# Stepwise mutation of a nanobody against holo-[acyl-carrier-protein] synthase

The target is holo-[acyl-carrier-protein] synthase from Thiotrichales: MIIGIGVDIAKVSRFEKVLERHGERFVERILHPNEQNRYQTHGQPLSFFAKRYAAKEALSKALGTGIAKGVNFNEIEVRQDENGRPFLVLHESTLEVANKLGVKNLFLSLSDEQEYAIANVVLEG

The starting nanobody, numbered sequentially along the chain rather than by an antibody scheme, is: QVQLVESGGGLVQAGGSLRLSCAASGYTSSIKKIGWFRQAPGKEREGVAAMRWSGSGPLYADSVKGRFTISRDKGKNTVYLQMDSLKPEDTATYYCAALRYALSVSTVKHWGQGTQVTVSS

Folding the sequences together gives this model.
Amino acid sequence: MIIGIGVDIAKVSRFEKVLERHGERFVERILHPNEQNRYQTHGQPLSFFAKRYAAKEALSKALGTGIAKGVNFNEIEVRQDENGRPFLVLHESTLEVANKLGVKNLFLSLSDEQEYAIANVVLEG
Amino acid sequence: QVQLVESGGGLVQAGGSLRLSCAASGYTSSIKKIGWFRQAPGKEREGVAAMRWSGSGPLYADSVKGRFTISRDKGKNTVYLQMDSLKPEDTATYYCAALRYALSVSTVKHWGQGTQVTVSS
Repeated sequence: MIIGIGVDIAKVSRFEKVLERHGERFVERILHPNEQNRYQTHGQPLSFFAKRYAAKEALSKALGTGIAKGVNFNEIEVRQDENGRPFLVLHESTLEVANKLGVKNLFLSLSDEQEYAIANVVLEG
Repeated sequence: QVQLVESGGGLVQAGGSLRLSCAASGYTSSIKKIGWFRQAPGKEREGVAAMRWSGSGPLYADSVKGRFTISRDKGKNTVYLQMDSLKPEDTATYYCAALRYALSVSTVKHWGQGTQVTVSS
């Protein structure tokens, strides 16, 4: 049974100034530590960041909380499987919130065009 | 305007060491991150190591972790890349670069001219 759905769209250029001025603090607030390592050496770090931001916003919408009430950006990790398909791993208090809602499966789809990143999250119980 | 000049490249046998230097001049107060890239023949330029201009927060490509060390002489506006346990795969032109926020070609503001490193077997 579907528990929730969320979608988010982010303009990639939105992040350029803040990453340049406040990059380390901003990255630490938004990205999970495993994502931070990938961001720092990624060929397209701005697009990489924008996609992760959109995915985490979409998840927070699917949970119904937004980034609040125990749901934190850097506790949401986007990983890739052997085929390069992205998926979500939740950590710490964000995982606890999902468990209390009866979430058993998380589905993520990411897409980007030059200017925009879009993420769709479906939660299944 | 920032100018970056590399030196210290050369020919070395596998297992050997080299130390590259990058002298920065001009408006160096505008530099936020500094790093090293390399380009082997027929390959794309790739990030090797970077750090904040302050001298903290070193990061490395996986292929060089544990073998290469980036450092900075705060008194001389000079950045170093100590390369130990060199392999033939490390053969490339090495470039010093001023970075906007990440160790990626797409974030480079200023490039040096490059210095050749050749590792023979």

All structures and binding outcomes described here are computed predictions, not experimental measurements.

Step 1. The mutation L59Q replaces a CDR2 leucine that rests against Q40 of the target. Relative to the starting design, it is predicted to impair binding. The model no longer places the nanobody with confidence, so no contacts can be assigned to glutamine. One possibility is that a nonpolar side chain lies more comfortably along Q40 than an amide that needs hydrogen-bond partners. The starting design remains the current lead.

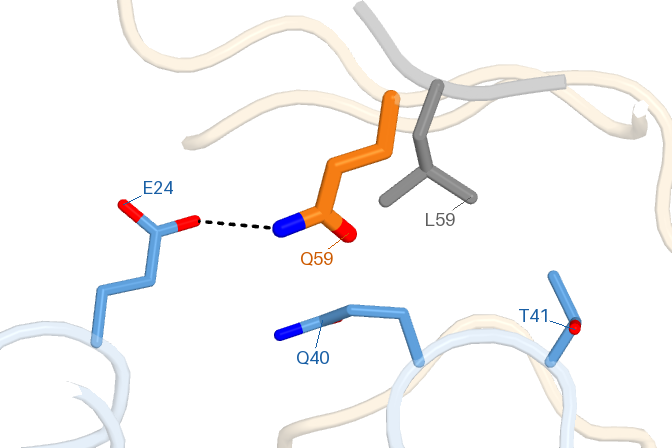
L59Q near target residues E24, Q40 and T41, with the old side chain in gray, the new one in orange and the target's residues in blue. Throughout, dashed lines are the polar contacts of just the one model drawn; the discussion ignores those that don't recur across predictions.

Step 2. In CDR1, K33L removes a lysine that hydrogen-bonds to the target's Q40. The modelled interaction is essentially unchanged. Leucine cannot form that bond and makes no lasting contact with the target. The bond therefore seems to contribute little here, as is common when water can satisfy the same polar groups. The current lead keeps K33.

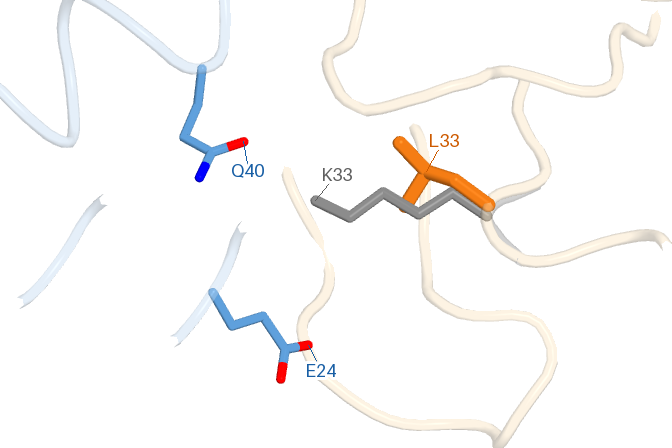
K33L, shown with target residues E24 and Q40.

Step 3. T107N alters a CDR3 threonine that only grazes P45 of the target. By the model, this variant is much less likely to bind. It has no reliable docked position, and so light an original contact does not explain so large a loss. The branched threonine may help to shape the CDR3 loop in a way that asparagine cannot. T107 is retained.

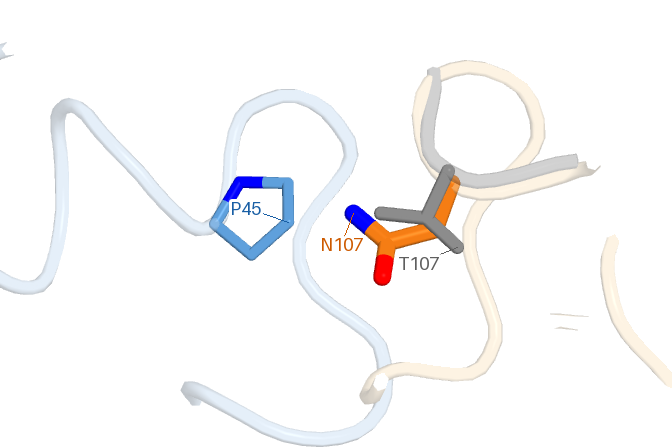
T107N beside target residue P45.

Step 4. R52Y puts tyrosine in place of a CDR2 arginine that lies against the target's E24 and forms a salt bridge with it. The mutation is predicted to improve binding. Tyrosine still lies against E24 and now hydrogen-bonds to its backbone. Elsewhere in the binder, S56 gains a hydrogen bond to E24, and Y101 gains contact with the target's L46. A rigid ring may seat this edge of the interface better than a flexible arginine, while leaving the glutamate available to serine. The R52Y variant becomes the current lead.

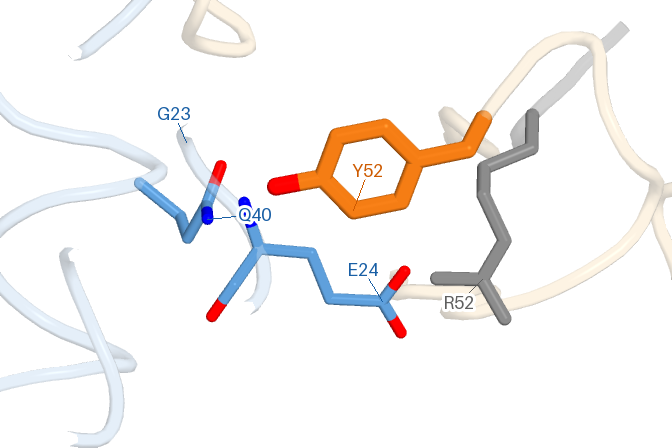
R52Y with target residues G23, E24 and Q40.

Step 5. Y52N and Y101R replace two binder tyrosines at once. Y52 makes the E24 contacts just described, and Y101, in CDR3, nestles among the target's L19, E20, P45 and L46. The predicted effect is strongly negative, and the model cannot settle on a bound arrangement. Asparagine lacks the broad face of a ring, and arginine would bring charge into a largely nonpolar patch. Either could be responsible, since the two are not tested separately. Neither mutation is kept.

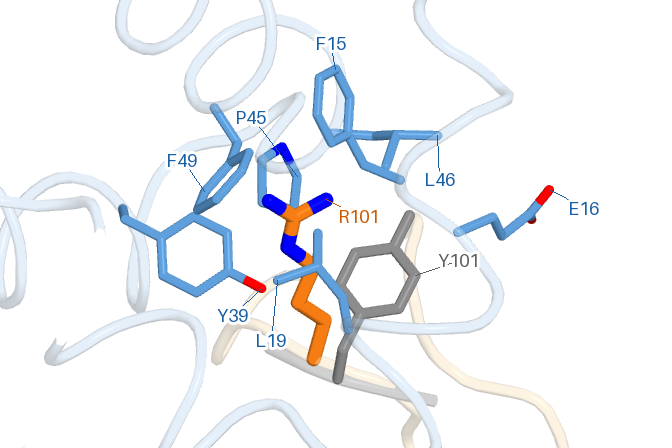
Y101R, with the variant laid onto the earlier design's pose, among target residues including L19, Y39, P45 and L46.

Step 6. S104I changes a CDR3 serine that hydrogen-bonds to the backbone of H42 and G43, in a target loop, and also touches P45. Predicted binding stays about level with that of the current lead. Isoleucine keeps the P45 contact but gives up the hydrogen bonds, and the binder's S106 loses its bond to the G43 backbone. Nonpolar contact may offset these losses, or the serine bonds may be worth little. The mutation is not carried forward.

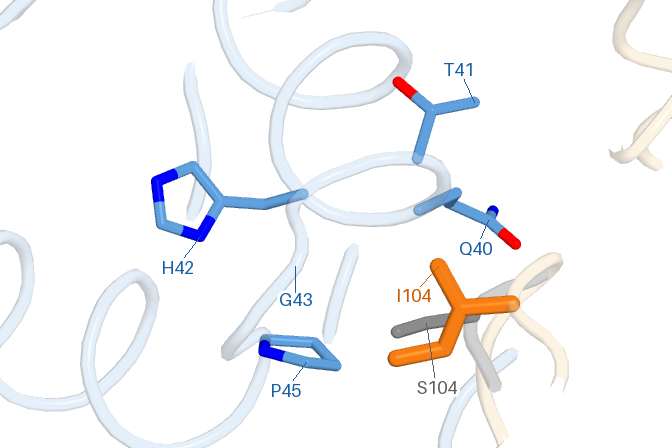
S104I alongside target residues Q40, T41, H42, G43 and P45.

Step 7. R100F and S106M are made together in CDR3. R100 lies against the target's E16 and E20 and forms salt bridges with both, while S106 hydrogen-bonds to the backbone of G43. The modelled interaction gets much weaker, and the placement of the nanobody becomes uncertain. Phenylalanine cannot pair with the glutamates, and methionine adds bulk beside the target loop. Because the S106 bond disappears without evident cost in step 6, the lost charge is a plausible cause, although crowding by methionine is not excluded. The current lead is unchanged.

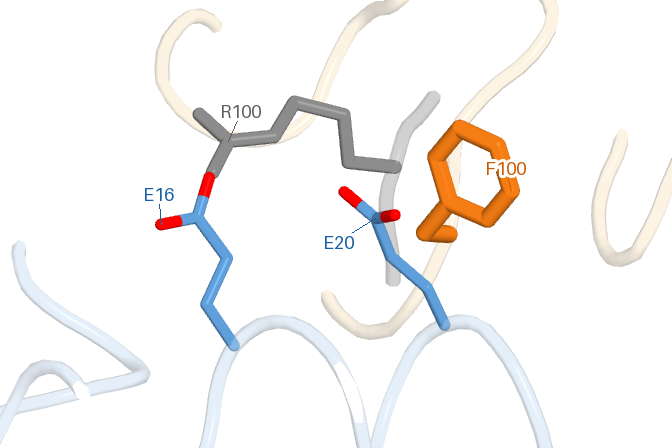
R100F with target residues E16 and E20.

Step 8. A102N and S104N introduce two asparagines into CDR3. In the current lead, A102 sits against the target's Q40 and P45, and S104 bonds to the H42 and G43 backbone and touches P45. The pair is predicted to improve binding greatly. N102 keeps the contacts of alanine and adds hydrogen bonds to the backbone of Y39 and H42, while N104 bonds to the backbone of T41. Meanwhile, the binder's Y52 loses its bond to the E24 backbone, and R100 lets go of E16.

The target's helix ends at T41, and helix ends often expose backbone groups that lack partners. Short amide side chains are well suited to satisfying them, which probably underlies the gain, though this step cannot divide the credit. The variant, carrying R52Y, A102N and S104N, becomes the current lead.

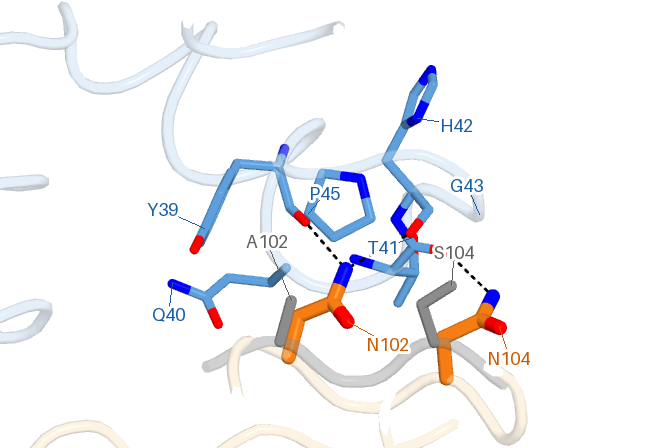
A102N and S104N with target residues Y39, Q40, T41, H42, G43 and P45.

Step 9. N102G is combined with L103V. The binder's N102 bonds to the backbone of Y39 and H42 and rests against Q40 and P45, while L103 forms a backbone-to-backbone hydrogen bond with Q40. The model rates this variant far less likely to bind. Valine preserves the main-chain bond, but glycine only brushes Y39 and Q40. N104 switches from the T41 backbone to that of H42, and S106 loses its bond to G43. A new bond from Y52 to Q40 and a restored salt bridge from R100 to E16 do not compensate. Loss of the N102 side chain is the likelier cause, although valine may contribute. Both mutations are discarded.

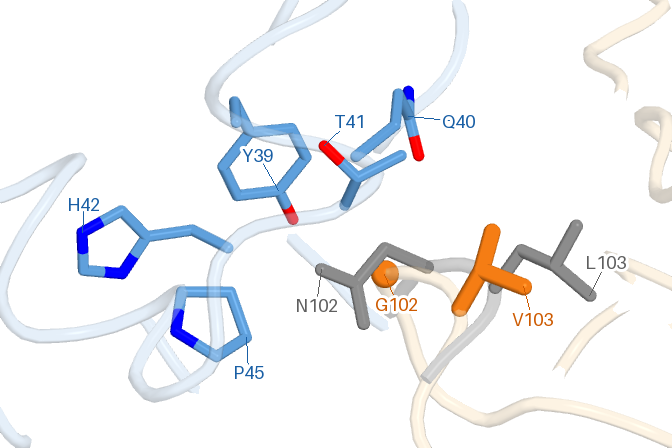
N102G and L103V with target residues Y39, Q40, T41, H42 and P45.

Step 10. L59E places an acidic side chain where the binder's leucine meets the target's Q40. It is predicted to impair binding severely, and no dependable complex emerges. Together with step 1, this suggests that the position disfavors polar side chains, perhaps because they must shed water without finding a good partner. A charged group would pay an especially high price for that. L59 stays.

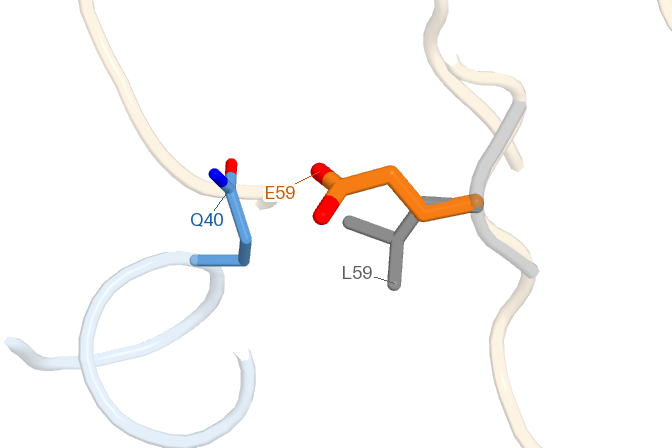
L59E next to target residue Q40, with the variant laid onto the earlier design's pose.

Step 11. L59V and S106A shorten the leucine that touches the target's Q40 and remove the hydroxyl that bonds to the G43 backbone. The predicted effect is roughly neutral. Valine still reaches Q40, whereas alanine has no persistent target contact. The binder's Y101 gains contact with E16, and N104 loses its bond to T41. Unless opposing effects cancel, a smaller nonpolar residue suffices at position 59 and the S106 hydroxyl is dispensable. The current lead is retained.

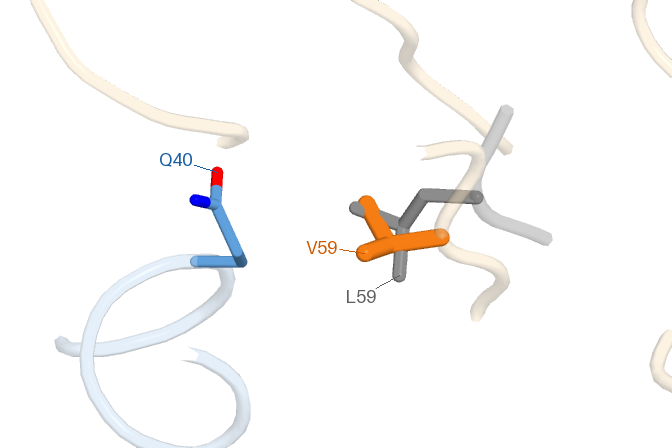
L59V beside target residue Q40.

Step 12. Y52H exchanges the CDR2 tyrosine lying against the target's E24 for a smaller, more polar ring. The modelled interaction weakens sharply. Histidine no longer rests against E24 and makes only a glancing contact with R21. The binder's S54 and S56 lose their hydrogen bonds to E24, and K33 loses its bond to Q40, while N104 comes to lie against T41, H42 and G43. These scattered changes suggest that tyrosine helps to position the whole CDR2 side of the interface, and that not every aromatic ring will do. Y52 is kept.

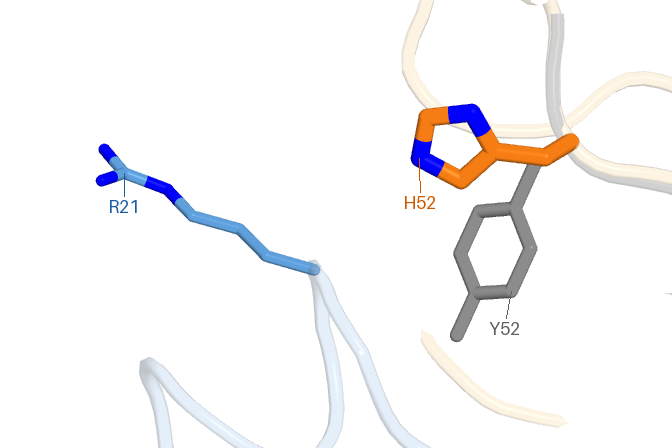
Y52H with target residue R21, the old binder laid onto the new pose.

Step 13. N104I replaces the CDR3 asparagine that hydrogen-bonds to the target's T41 backbone. The predicted effect is strongly negative. Isoleucine lies against T41, H42 and G43 without bonding to them, and the binder's S106 loses its bond to G43. Isoleucine matches serine in step 6 but falls well short of asparagine here, so the amide appears to offer something extra, at least alongside N102. The T41 bond alone may not explain this, since it is lost without evident cost in step 11. The current lead stands.

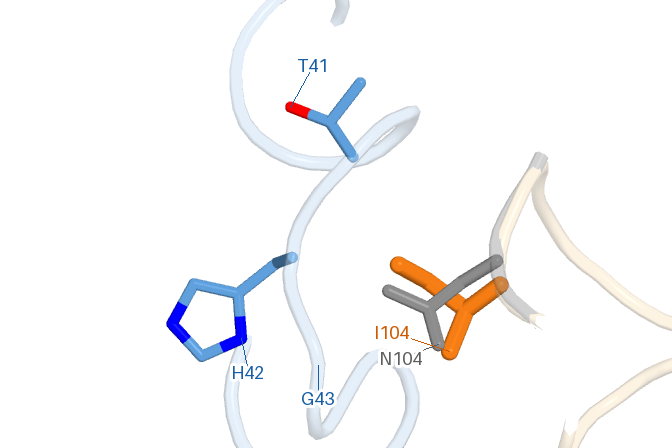
N104I with target residues T41, H42 and G43.

Step 14. N102L substitutes a nonpolar side chain of similar size for the asparagine that bonds to the target's Y39 and H42 backbone and touches Q40 and P45. By the model, binding becomes much less likely, and no well-defined docking is found. Leucine could occupy similar space but would leave those backbone groups unpaired. The site therefore seems to reward hydrogen bonding more than bulk. The mutation is dropped.

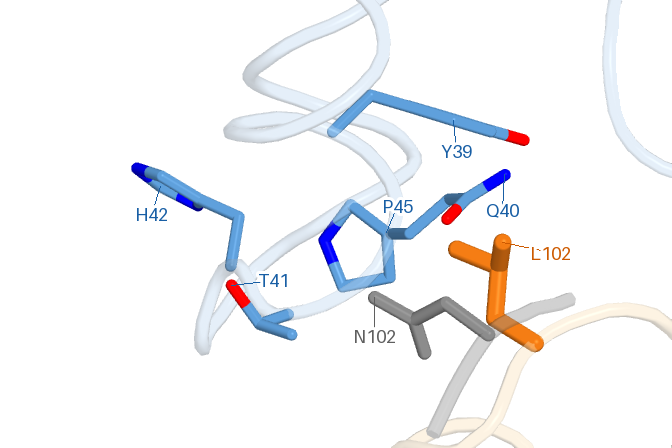
N102L with target residues Y39, Q40, T41, H42 and P45.

Step 15. N102G, now made alone, removes the same side chain from its place among the target's Y39, Q40, H42 and P45. This is predicted to impair binding greatly, and the position of the nanobody is left unresolved. Glycine offers no side-chain bonds or packing surface and may also loosen CDR3. The result shows that N102G is enough to produce a large predicted loss like that of step 9, leaving the effect of L103V unknown. N102 remains.

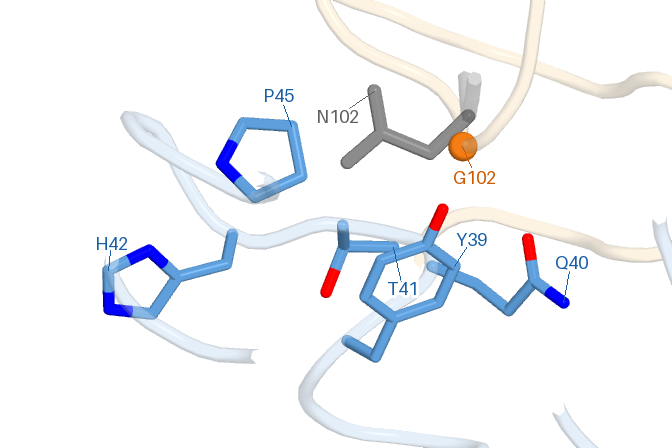
N102G with target residues Y39, Q40, T41, H42 and P45.

Step 16. S54N and S56A replace two CDR2 serines, each of which hydrogen-bonds to the target's E24. The modelled interaction gets weaker. Asparagine holds no stable target contact, and alanine only skims E24. The binder's Y52 regains its bond to the E24 backbone, Y101 touches E16 and N104 touches H42, but these additions do not make up the difference. Small hydroxyl groups appear to suit this glutamate, although the share of each serine is unresolved. Neither mutation is adopted.

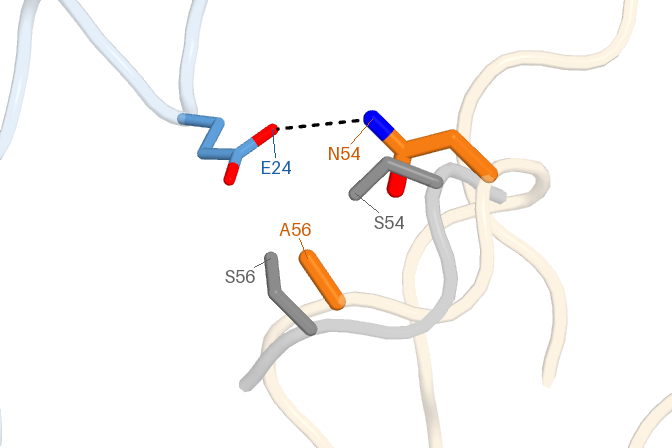
S54N and S56A around target residue E24.

The best design overall is that of step 8, which carries R52Y, A102N and S104N. It has a confidently modelled interface and is predicted to bind far better than the starting nanobody.

Its sequence is: QVQLVESGGGLVQAGGSLRLSCAASGYTSSIKKIGWFRQAPGKEREGVAAMYWSGSGPLYADSVKGRFTISRDKGKNTVYLQMDSLKPEDTATYYCAALRYNLNVSTVKHWGQGTQVTVSS

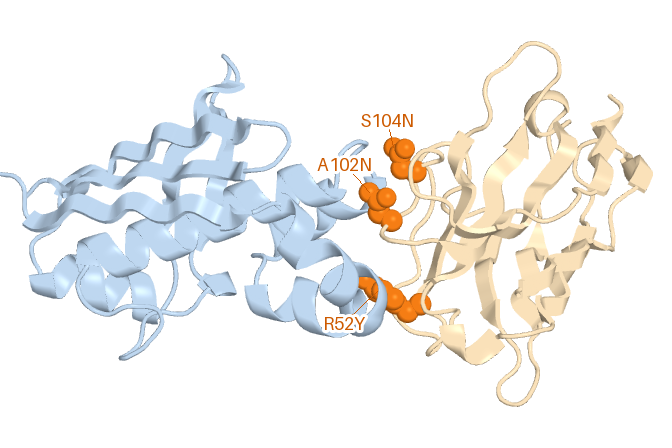
The whole final complex, with the target in pale blue, the binder in pale orange and the side chains that differ from the start as orange spheres.

Against this target, the predictions favor a CDR3 that hydrogen-bonds to the exposed backbone from Y39 to G43. Asparagine is the preferred residue tested at binder positions 102 and 104, with the main chain of residue 103 pairing with Q40 between them. Nearby, the favored design sets Y101 against the target's L19, P45 and L46, pairs R100 and K109 with E20, and keeps T107 against P45. The evidence for an aromatic ring at 101 and a positive charge at 100 comes only from paired mutations, and K109 is untested. In CDR2, the model prefers tyrosine at 52 and the serine pair at 54 and 56 around the target's E24, together with a nonpolar residue at 59 against Q40. The side-chain bonds of K33 and S106 appear optional.

The predictions argue against glycine or leucine at 102, isoleucine in place of N104, histidine at 52, glutamine or glutamate at 59, and asparagine at 107.